Designing a nanobody against the FtsQ POTRA domain

A helical glutamate, touched by all three loops of the starting nanobody, is the most distinctive residue of this site. It belongs to our target, the POTRA domain of cell division protein FtsQ from Mycobacteroides abscessus.

Target sequence: MSVRQTVVTGTGVVTQEDVLGALSIPKGTRLLQIDTAAAADRVASIRRVASARVQCEYPSTLRVTIVER

Starting nanobody: EVQLVESGGGLVQPGGSLRLSCAASGFTSDTYLDYWVRQAPGKGLEWVATITSRGGNTYYVDSVKGRFTISRDNAKKSLYLQMNSLRAEDTAVYYCARWEFTGNVAYHDGPYGYYRGQGTLVTVSS

Structure prediction before any mutation:
Amino acid sequence: MSVRQTVVTGTGVVTQEDVLGALSIPKGTRLLQIDTAAAADRVASIRRVASARVQCEYPSTLRVTIVER
Amino acid sequence: EVQLVESGGGLVQPGGSLRLSCAASGFTSDTYLDYWVRQAPGKGLEWVATITSRGGNTYYVDSVKGRFTISRDNAKKSLYLQMNSLRAEDTAVYYCARWEFTGNVAYHDGPYGYYRGQGTLVTVSS
């Protein structure tokens, strides 16, 4: 099942576009093929991000939760 | 009417360089990602590079890191891909794309907010 939507929460100074850019999940990526730990590490590398969690929510949602510094 | 138009493709020898351009017009949103994708003969679309609309943060697929540079000129409403050290496996039709968002949900597979140009062919061959 391909990712059909991504939900980003916890944004403030860090924007939705910053998070989605850092995720770099191409259109059509299959949910089970996503390395969520690697994706979370990429999002956490954003300077203002204290922590990030990436969760696959069956059948087709990727949820990204950030905590800003 | 929104429009993305790619240009700059062509035939180049391995080790060569090309600069692709993408002209954007008619867009009114200020929250979006711009990116390049490519489709090699007989293959699906592969994401290549992304740039954010505000800060110029950039991201690349591993196979092009150090060789390709995405950039944008907001005054000219143009997106660019500088491709250096080209290899035969870089042969593809290259498309620029824009993904616009509203709210905290980004939809990947609907007709809304996702736009792609017609493509420009890059051939890397001796």

Numbering runs sequentially along each chain, not by an antibody scheme. The binder's CDR1 and CDR2 face the target helix carrying Glu17, while CDR3 also follows the neighbouring strand. Every structure and outcome here comes from computational prediction, with nothing measured in an assay. Each round mutates the baseline, meaning the best design so far.

1. The mutations are threonine 31 to lysine (CDR1), tyrosine 59 to isoleucine (CDR2) and tyrosine 107 to glycine (CDR3). Thr31 has no stable contact, Tyr59 covers target Gly21 and Ala22, and Tyr107 meets target Gln5. Our model suggests that the set hinders recognition. The variant cannot be placed reliably, and this round alone cannot assign blame.

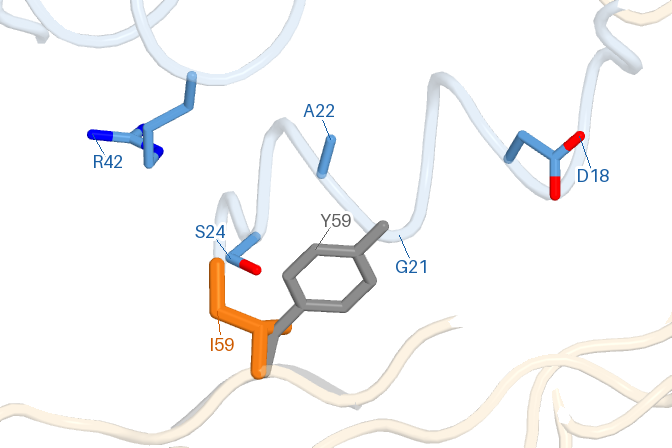
Tyrosine 59 to isoleucine, overlaid on the earlier pose near target Gly21 and Ala22, with the old side chain gray, the new orange and target residues blue. Throughout, dashed lines are the polar contacts of just the one model drawn; the description keeps to bonds found in a majority of the models.

2. Next comes tyrosine 32 to asparagine in CDR1, where the ring only grazes target Glu17. The predicted call is little change in binding. Asparagine grazes the same residue, so the ring probably adds little.

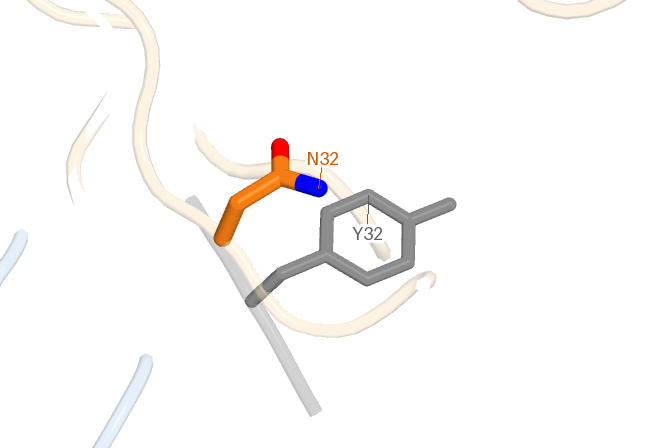
Tyrosine 32 to asparagine, with no target residue near enough to draw.

3. This round combines arginine 54 to lysine (CDR2) with tryptophan 99 to tyrosine and asparagine 104 to arginine (CDR3). The old residues touch target Glu17, Leu20 and Val8, respectively. The variant is predicted to be about as effective a binder. Tyr99 loses its contact, but positions 54 and 104 keep their backbone hydrogen bonds, and Arg104 adds one to target Gln16. Backbone bonding plausibly tolerates different side chains.

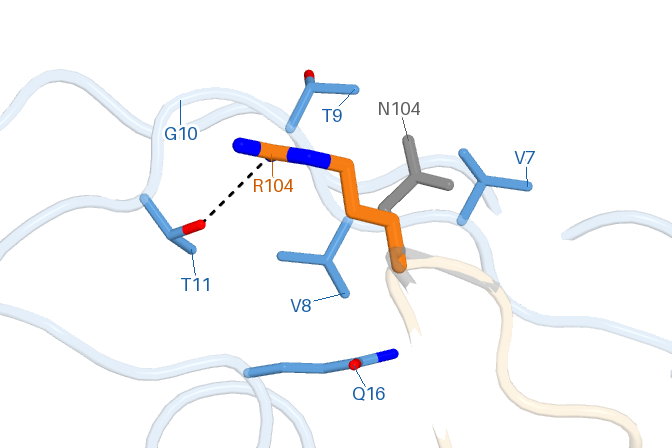
Asparagine 104 to arginine, near target Val8 and Gln16.

4. Now tryptophan 99 to tyrosine is tested alone, replacing a ring that rests against target Leu20. It produces no net change in modelled binding. The smaller ring gives up that contact, which therefore seems dispensable.

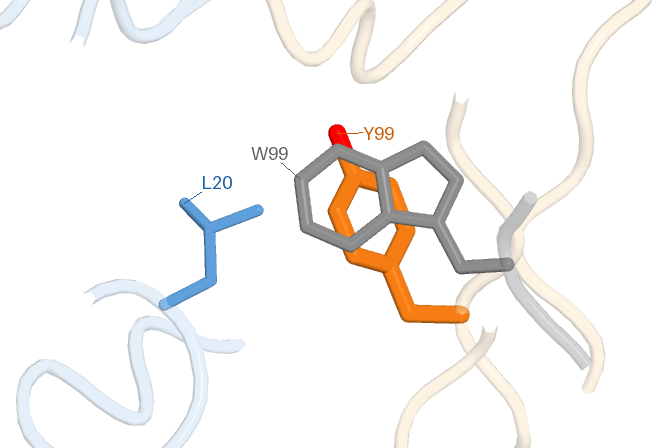
Tryptophan 99 to tyrosine, beside target Leu20.

5. We take leucine 33 to tryptophan (CDR1) and valine 105 to histidine (CDR3). Leu33 nestles against target Glu17, Leu20 and Gly21, and Val105 against target Gln5 and Val7. The model suggests that the pair hinders recognition. No dependable complex emerges. Tryptophan may crowd the helix, or polar histidine may suit the strand poorly.

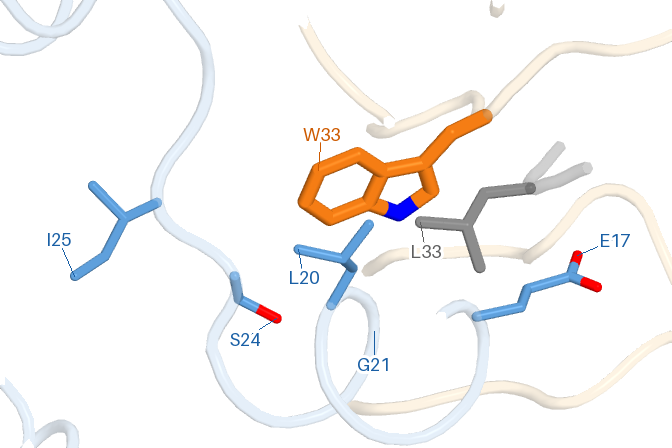
Leucine 33 to tryptophan, near target Glu17, Leu20 and Gly21.

6. Here tyrosine 59 to isoleucine stands alone, replacing the ring over target Gly21 and Ala22. The predicted call is reduced binding. The binder's placement becomes uncertain. Such small target residues leave a shallow surface, which a broad ring probably covers better than a short, branched chain.

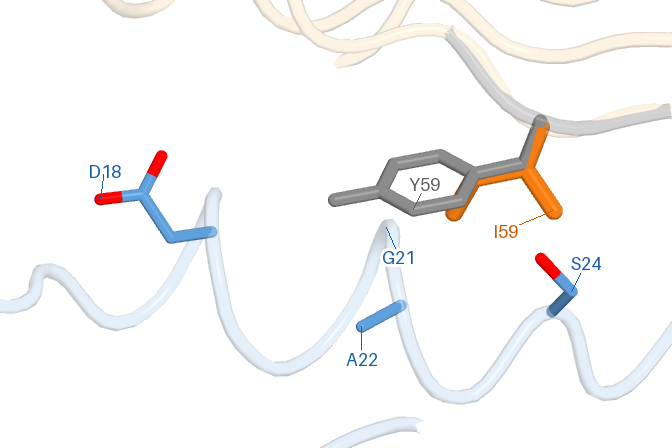
Tyrosine 59 to isoleucine, overlaid on the earlier pose near target Gly21 and Ala22.

7. Threonine 31 to lysine accompanies phenylalanine 101 to threonine (CDR3). Thr31 lacks a steady partner, while Phe101 lies against target Gln16, Glu17 and Leu20. The variant is predicted to be a weaker binder. Its contacts are unresolved. Losing hydrophobic cover over the target leucine is one explanation, though the lysine may contribute.

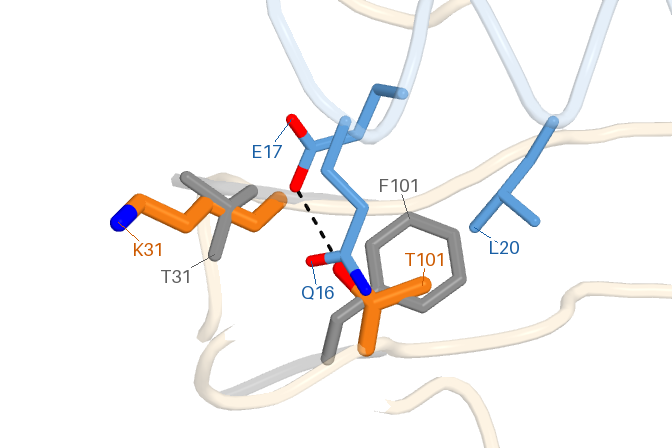
Phenylalanine 101 to threonine and threonine 31 to lysine, with target Gln16, Glu17 and Leu20.

8. Tyrosine 59 to isoleucine joins tryptophan 99 to phenylalanine. The tyrosine touches target Gly21 and Ala22, and the tryptophan target Leu20. Together they produce a loss in computed binding. No reliable arrangement is found, and round 6 suggests that isoleucine could account for this alone.

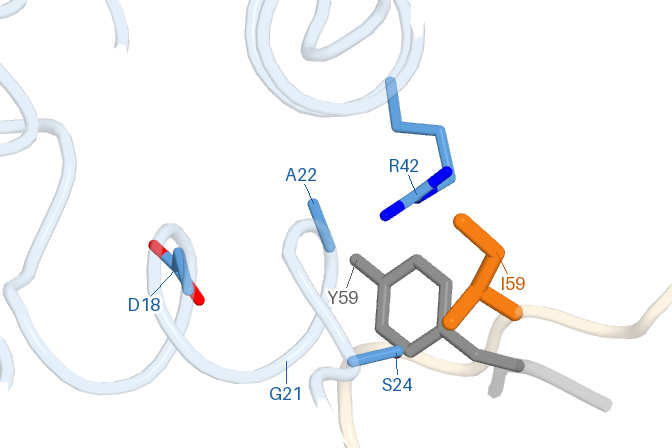
Tyrosine 59 to isoleucine, near target Gly21, Ala22 and Arg42.

9. CDR3 receives valine 105 to isoleucine and glycine 110 to tyrosine. Val105 touches target Gln5 and Val7, and Gly110 has no lasting contact. Our model suggests that the pair enhances recognition, and it replaces the starting design as baseline. Tyr110 rests against target Thr6 and makes a backbone hydrogen bond to target Lys27. The binder shifts: Ile105 and Ala106 form backbone hydrogen bonds to target Gln16, while Ala106 and His108 lose bonds to target Thr6. The new ring may fill empty space, but neither mutation is tested separately.

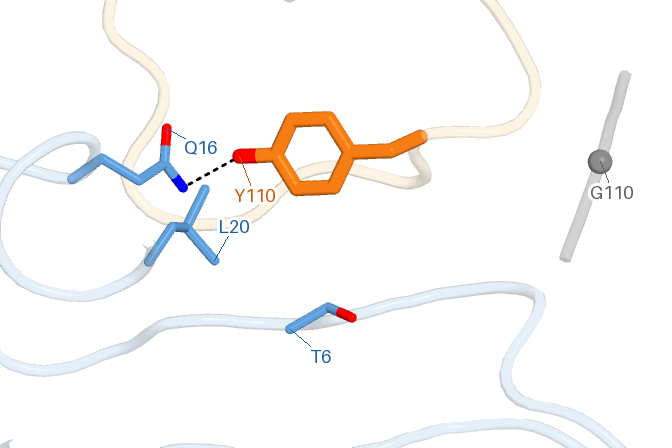
Glycine 110 to tyrosine near target Thr6, Gln16 and Leu20, with the old binder overlaid on the new pose.

10. We consider arginine 54 to glutamate, tyrosine 59 to asparagine and tyrosine 114 to isoleucine (CDR3). Arg54 now skims target Glu17 and Asp18, Tyr59 covers target Gly21 and Ala22, and Tyr114 meets target Lys27. The predicted call is greatly reduced binding. Without a trustworthy complex, we can only suspect repulsion between acids and the loss of aromatic packing.

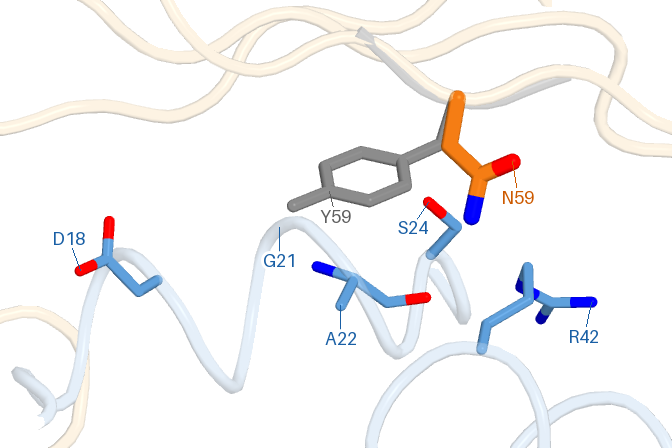
Tyrosine 59 to asparagine, overlaid on the earlier pose near target Gly21 and Ala22.

11. The mutations are tyrosine 35 to isoleucine (CDR1) and phenylalanine 101 to arginine. Tyr35 leans on target Pro26, and Phe101 on target Glu17 and Leu20. The variant is expected to be a far weaker binder. Its placement is uncertain. A charge may sit badly against the target leucine, though the lost ring at 35 could also matter.

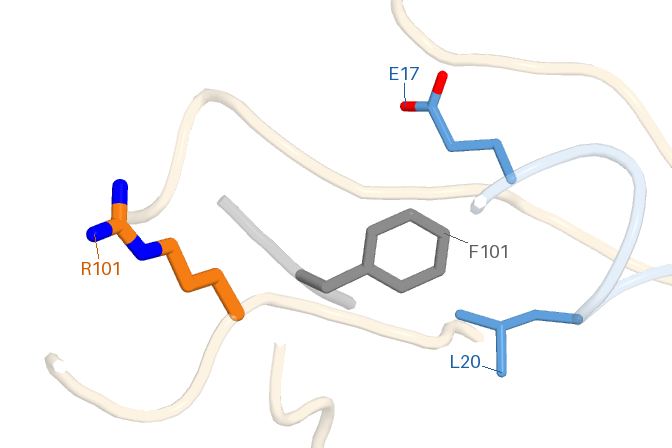
Phenylalanine 101 to arginine, beside target Glu17 and Leu20.

12. Alanine 106 to serine alters a CDR3 residue with a backbone hydrogen bond to target Gln16. It produces essentially no change in predicted binding. Serine only brushes target Thr6, Val7, Val8 and Gln16, so its hydroxyl apparently finds no useful partner.

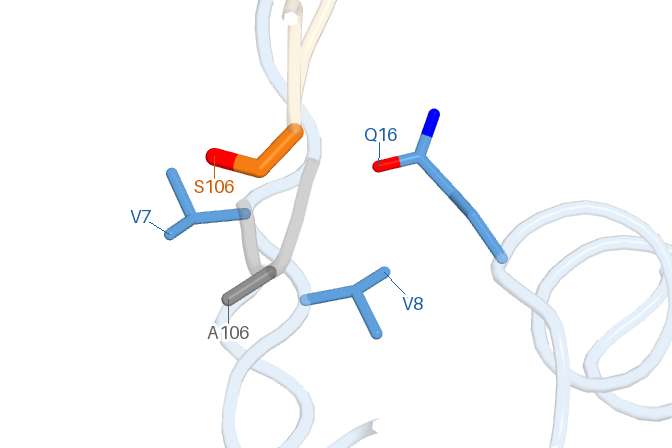
Alanine 106 to serine near target Val7, Val8 and Gln16, with the old binder overlaid on the new pose.

13. Tyrosine 59 to isoleucine comes with tyrosine 112 to aspartate (CDR3). Tyr59 covers target Gly21 and Ala22, and Tyr112 has no consistent contact. The model suggests that the pair severely hinders recognition. No credible complex results. This fits a need for the ring at 59, although Asp112 may add to the loss.

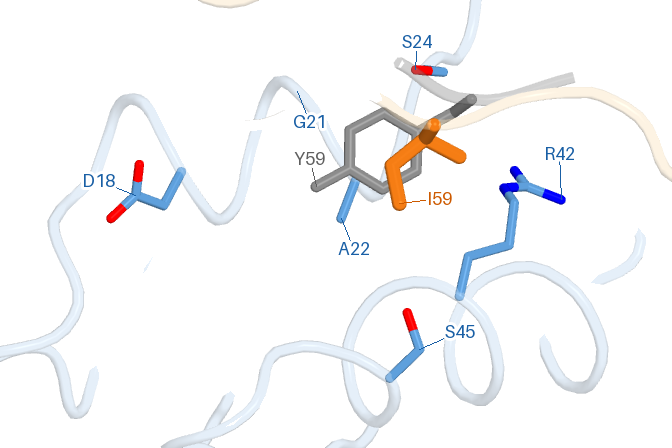
Tyrosine 59 to isoleucine, near target Gly21, Ala22, Arg42 and Ser45.

14. Next is proline 111 to aspartate, at a CDR3 position with no stable contact. The predicted call is greatly enhanced binding, and the mutation enters the baseline. Asp111 forms a salt bridge with target Lys27. Elsewhere, Arg54 gains a salt bridge to target Glu17, and Ala106 trades its bond to target Gln16 for backbone pairing with target Val8. Charge complementarity is the likely reason, perhaps helped by removing proline's rigidity.

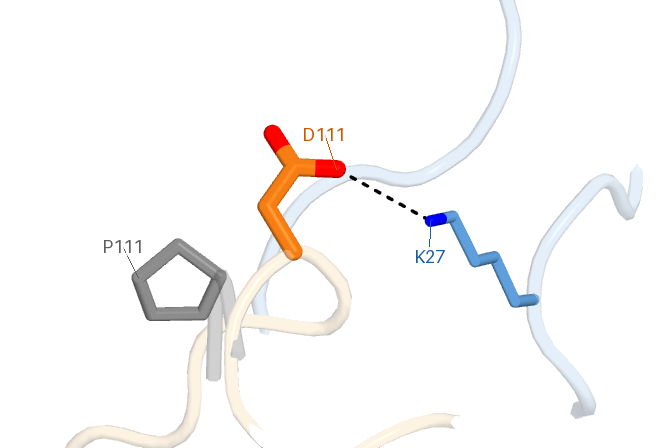
Proline 111 to aspartate, beside target Lys27.

15. This round brings glycine 55 to arginine (CDR2), phenylalanine 101 to valine and tyrosine 107 to threonine. Gly55 has no regular partner, Phe101 touches target Glu17 and Leu20, and Tyr107 touches target Gln5. The variant is predicted to be a stronger binder, and all three mutations carry forward. Arg55 forms a salt bridge with target Asp18, Val101 keeps the helix contacts, and Thr107 touches target Gln5 and Val7. The charge pair and threonine's liking for strands may both help, but their shares cannot be separated.

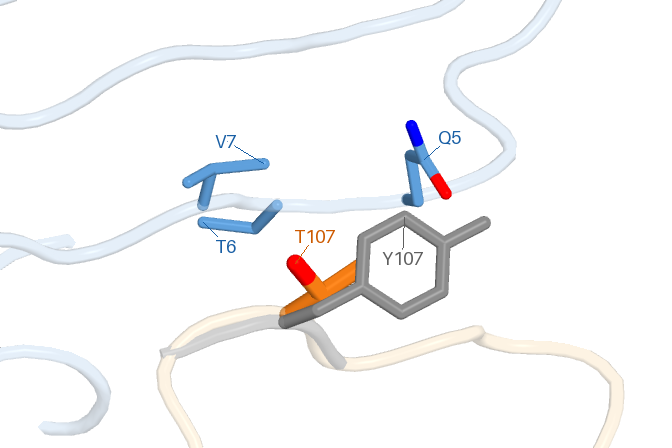
Tyrosine 107 to threonine, alongside target Gln5, Thr6 and Val7.

16. We revisit alanine 106 to serine, now that this backbone pairs with target Val8. It produces no net change in modelled binding. The pairing persists, presumably because it needs only main-chain atoms.

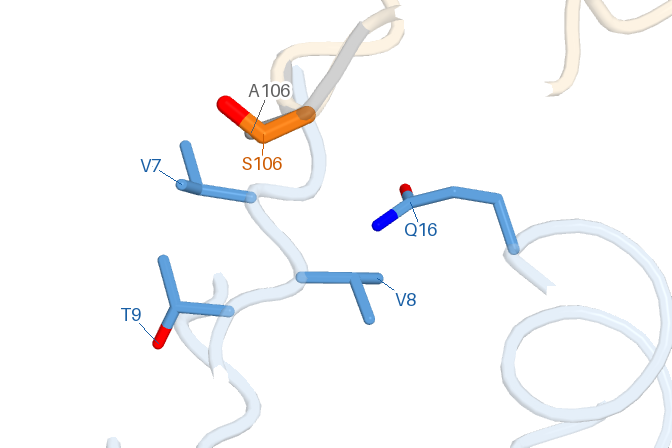
Alanine 106 to serine, near target Val7, Val8, Thr9 and Gln16.

17. The mutations are serine 53 to alanine (CDR2), arginine 55 to asparagine and tyrosine 114 to glutamate. Ser53 hydrogen-bonds to target Glu17, and Arg55 pairs with target Asp18. Tyr114 lies against target Pro26 and Lys27, bonding to the latter's backbone. Our model suggests that the set severely hinders recognition. The new contacts cannot be read reliably, and losing the hydroxyl, the positive charge or the ring could each contribute.

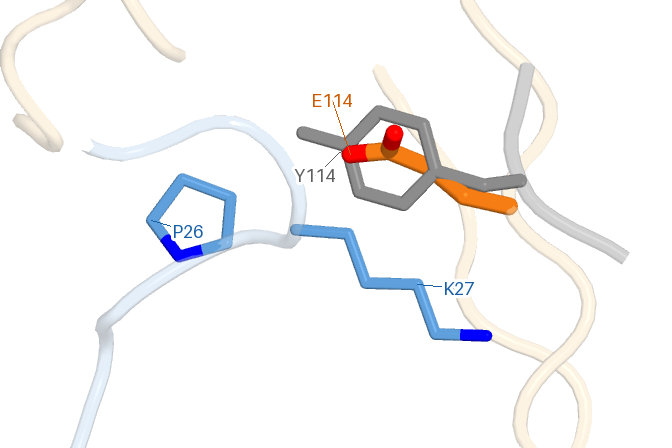
Tyrosine 114 to glutamate, beside target Pro26 and Lys27.

18. We look at arginine 54 to threonine with tyrosine 114 to proline. Arg54 contacts target Glu17, and Tyr114 target Pro26 and Lys27. The predicted call is greatly reduced binding. Thr54 still hydrogen-bonds to the glutamate, but Pro114 makes no lasting contact, and binder Tyr35 and Val37 lose target Ser24 and Pro26, respectively. The change at 114 seems the likelier cause, although it is not isolated.

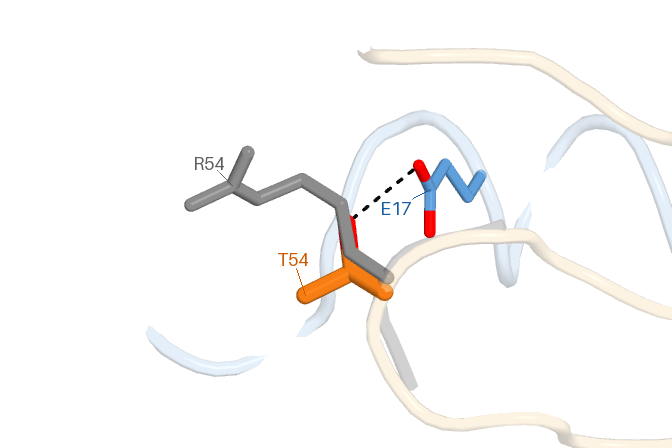
Arginine 54 to threonine beside target Glu17, with the old binder overlaid on the new pose.

The best design comes from round 15 and is predicted to bind far better than the start. It carries Arg55, Val101, Ile105, Thr107, Tyr110 and Asp111.

Final nanobody: EVQLVESGGGLVQPGGSLRLSCAASGFTSDTYLDYWVRQAPGKGLEWVATITSRRGNTYYVDSVKGRFTISRDNAKKSLYLQMNSLRAEDTAVYYCARWEVTGNIATHDYDYGYYRGQGTLVTVSS

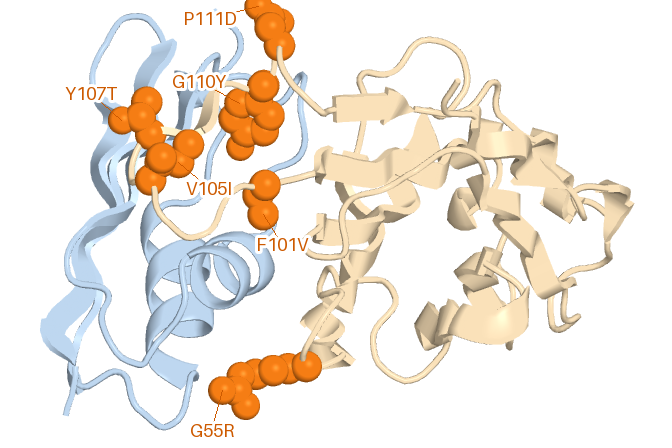
The final complex, with the target pale blue, the binder pale orange and side chains that differ from the start as orange spheres.

What does this target want from a binder? The predictions favor complementary charges: most clearly aspartate at 111 facing target Lys27 and, less certainly, arginine at 55 facing target Asp18. Along the helix, they favor tyrosine at 59 over target Gly21 and Ala22, hydrogen bonds from 53 and 54 to target Glu17, and hydrophobic residues against target Leu20, namely leucine at 33 and valine or phenylalanine at 101. Binder positions 106, 108 and 110 pair backbone to backbone with target Val8, Thr6 and Arg4, while tyrosines at 35, 110 and 114 surround target Pro26.

The clearest thing to avoid is trading the ring at 59 for isoleucine. Combined mutations also argue, more tentatively, against extra bulk at 33, a polar or charged residue at 101, an acid at 54 and the removal of Tyr114.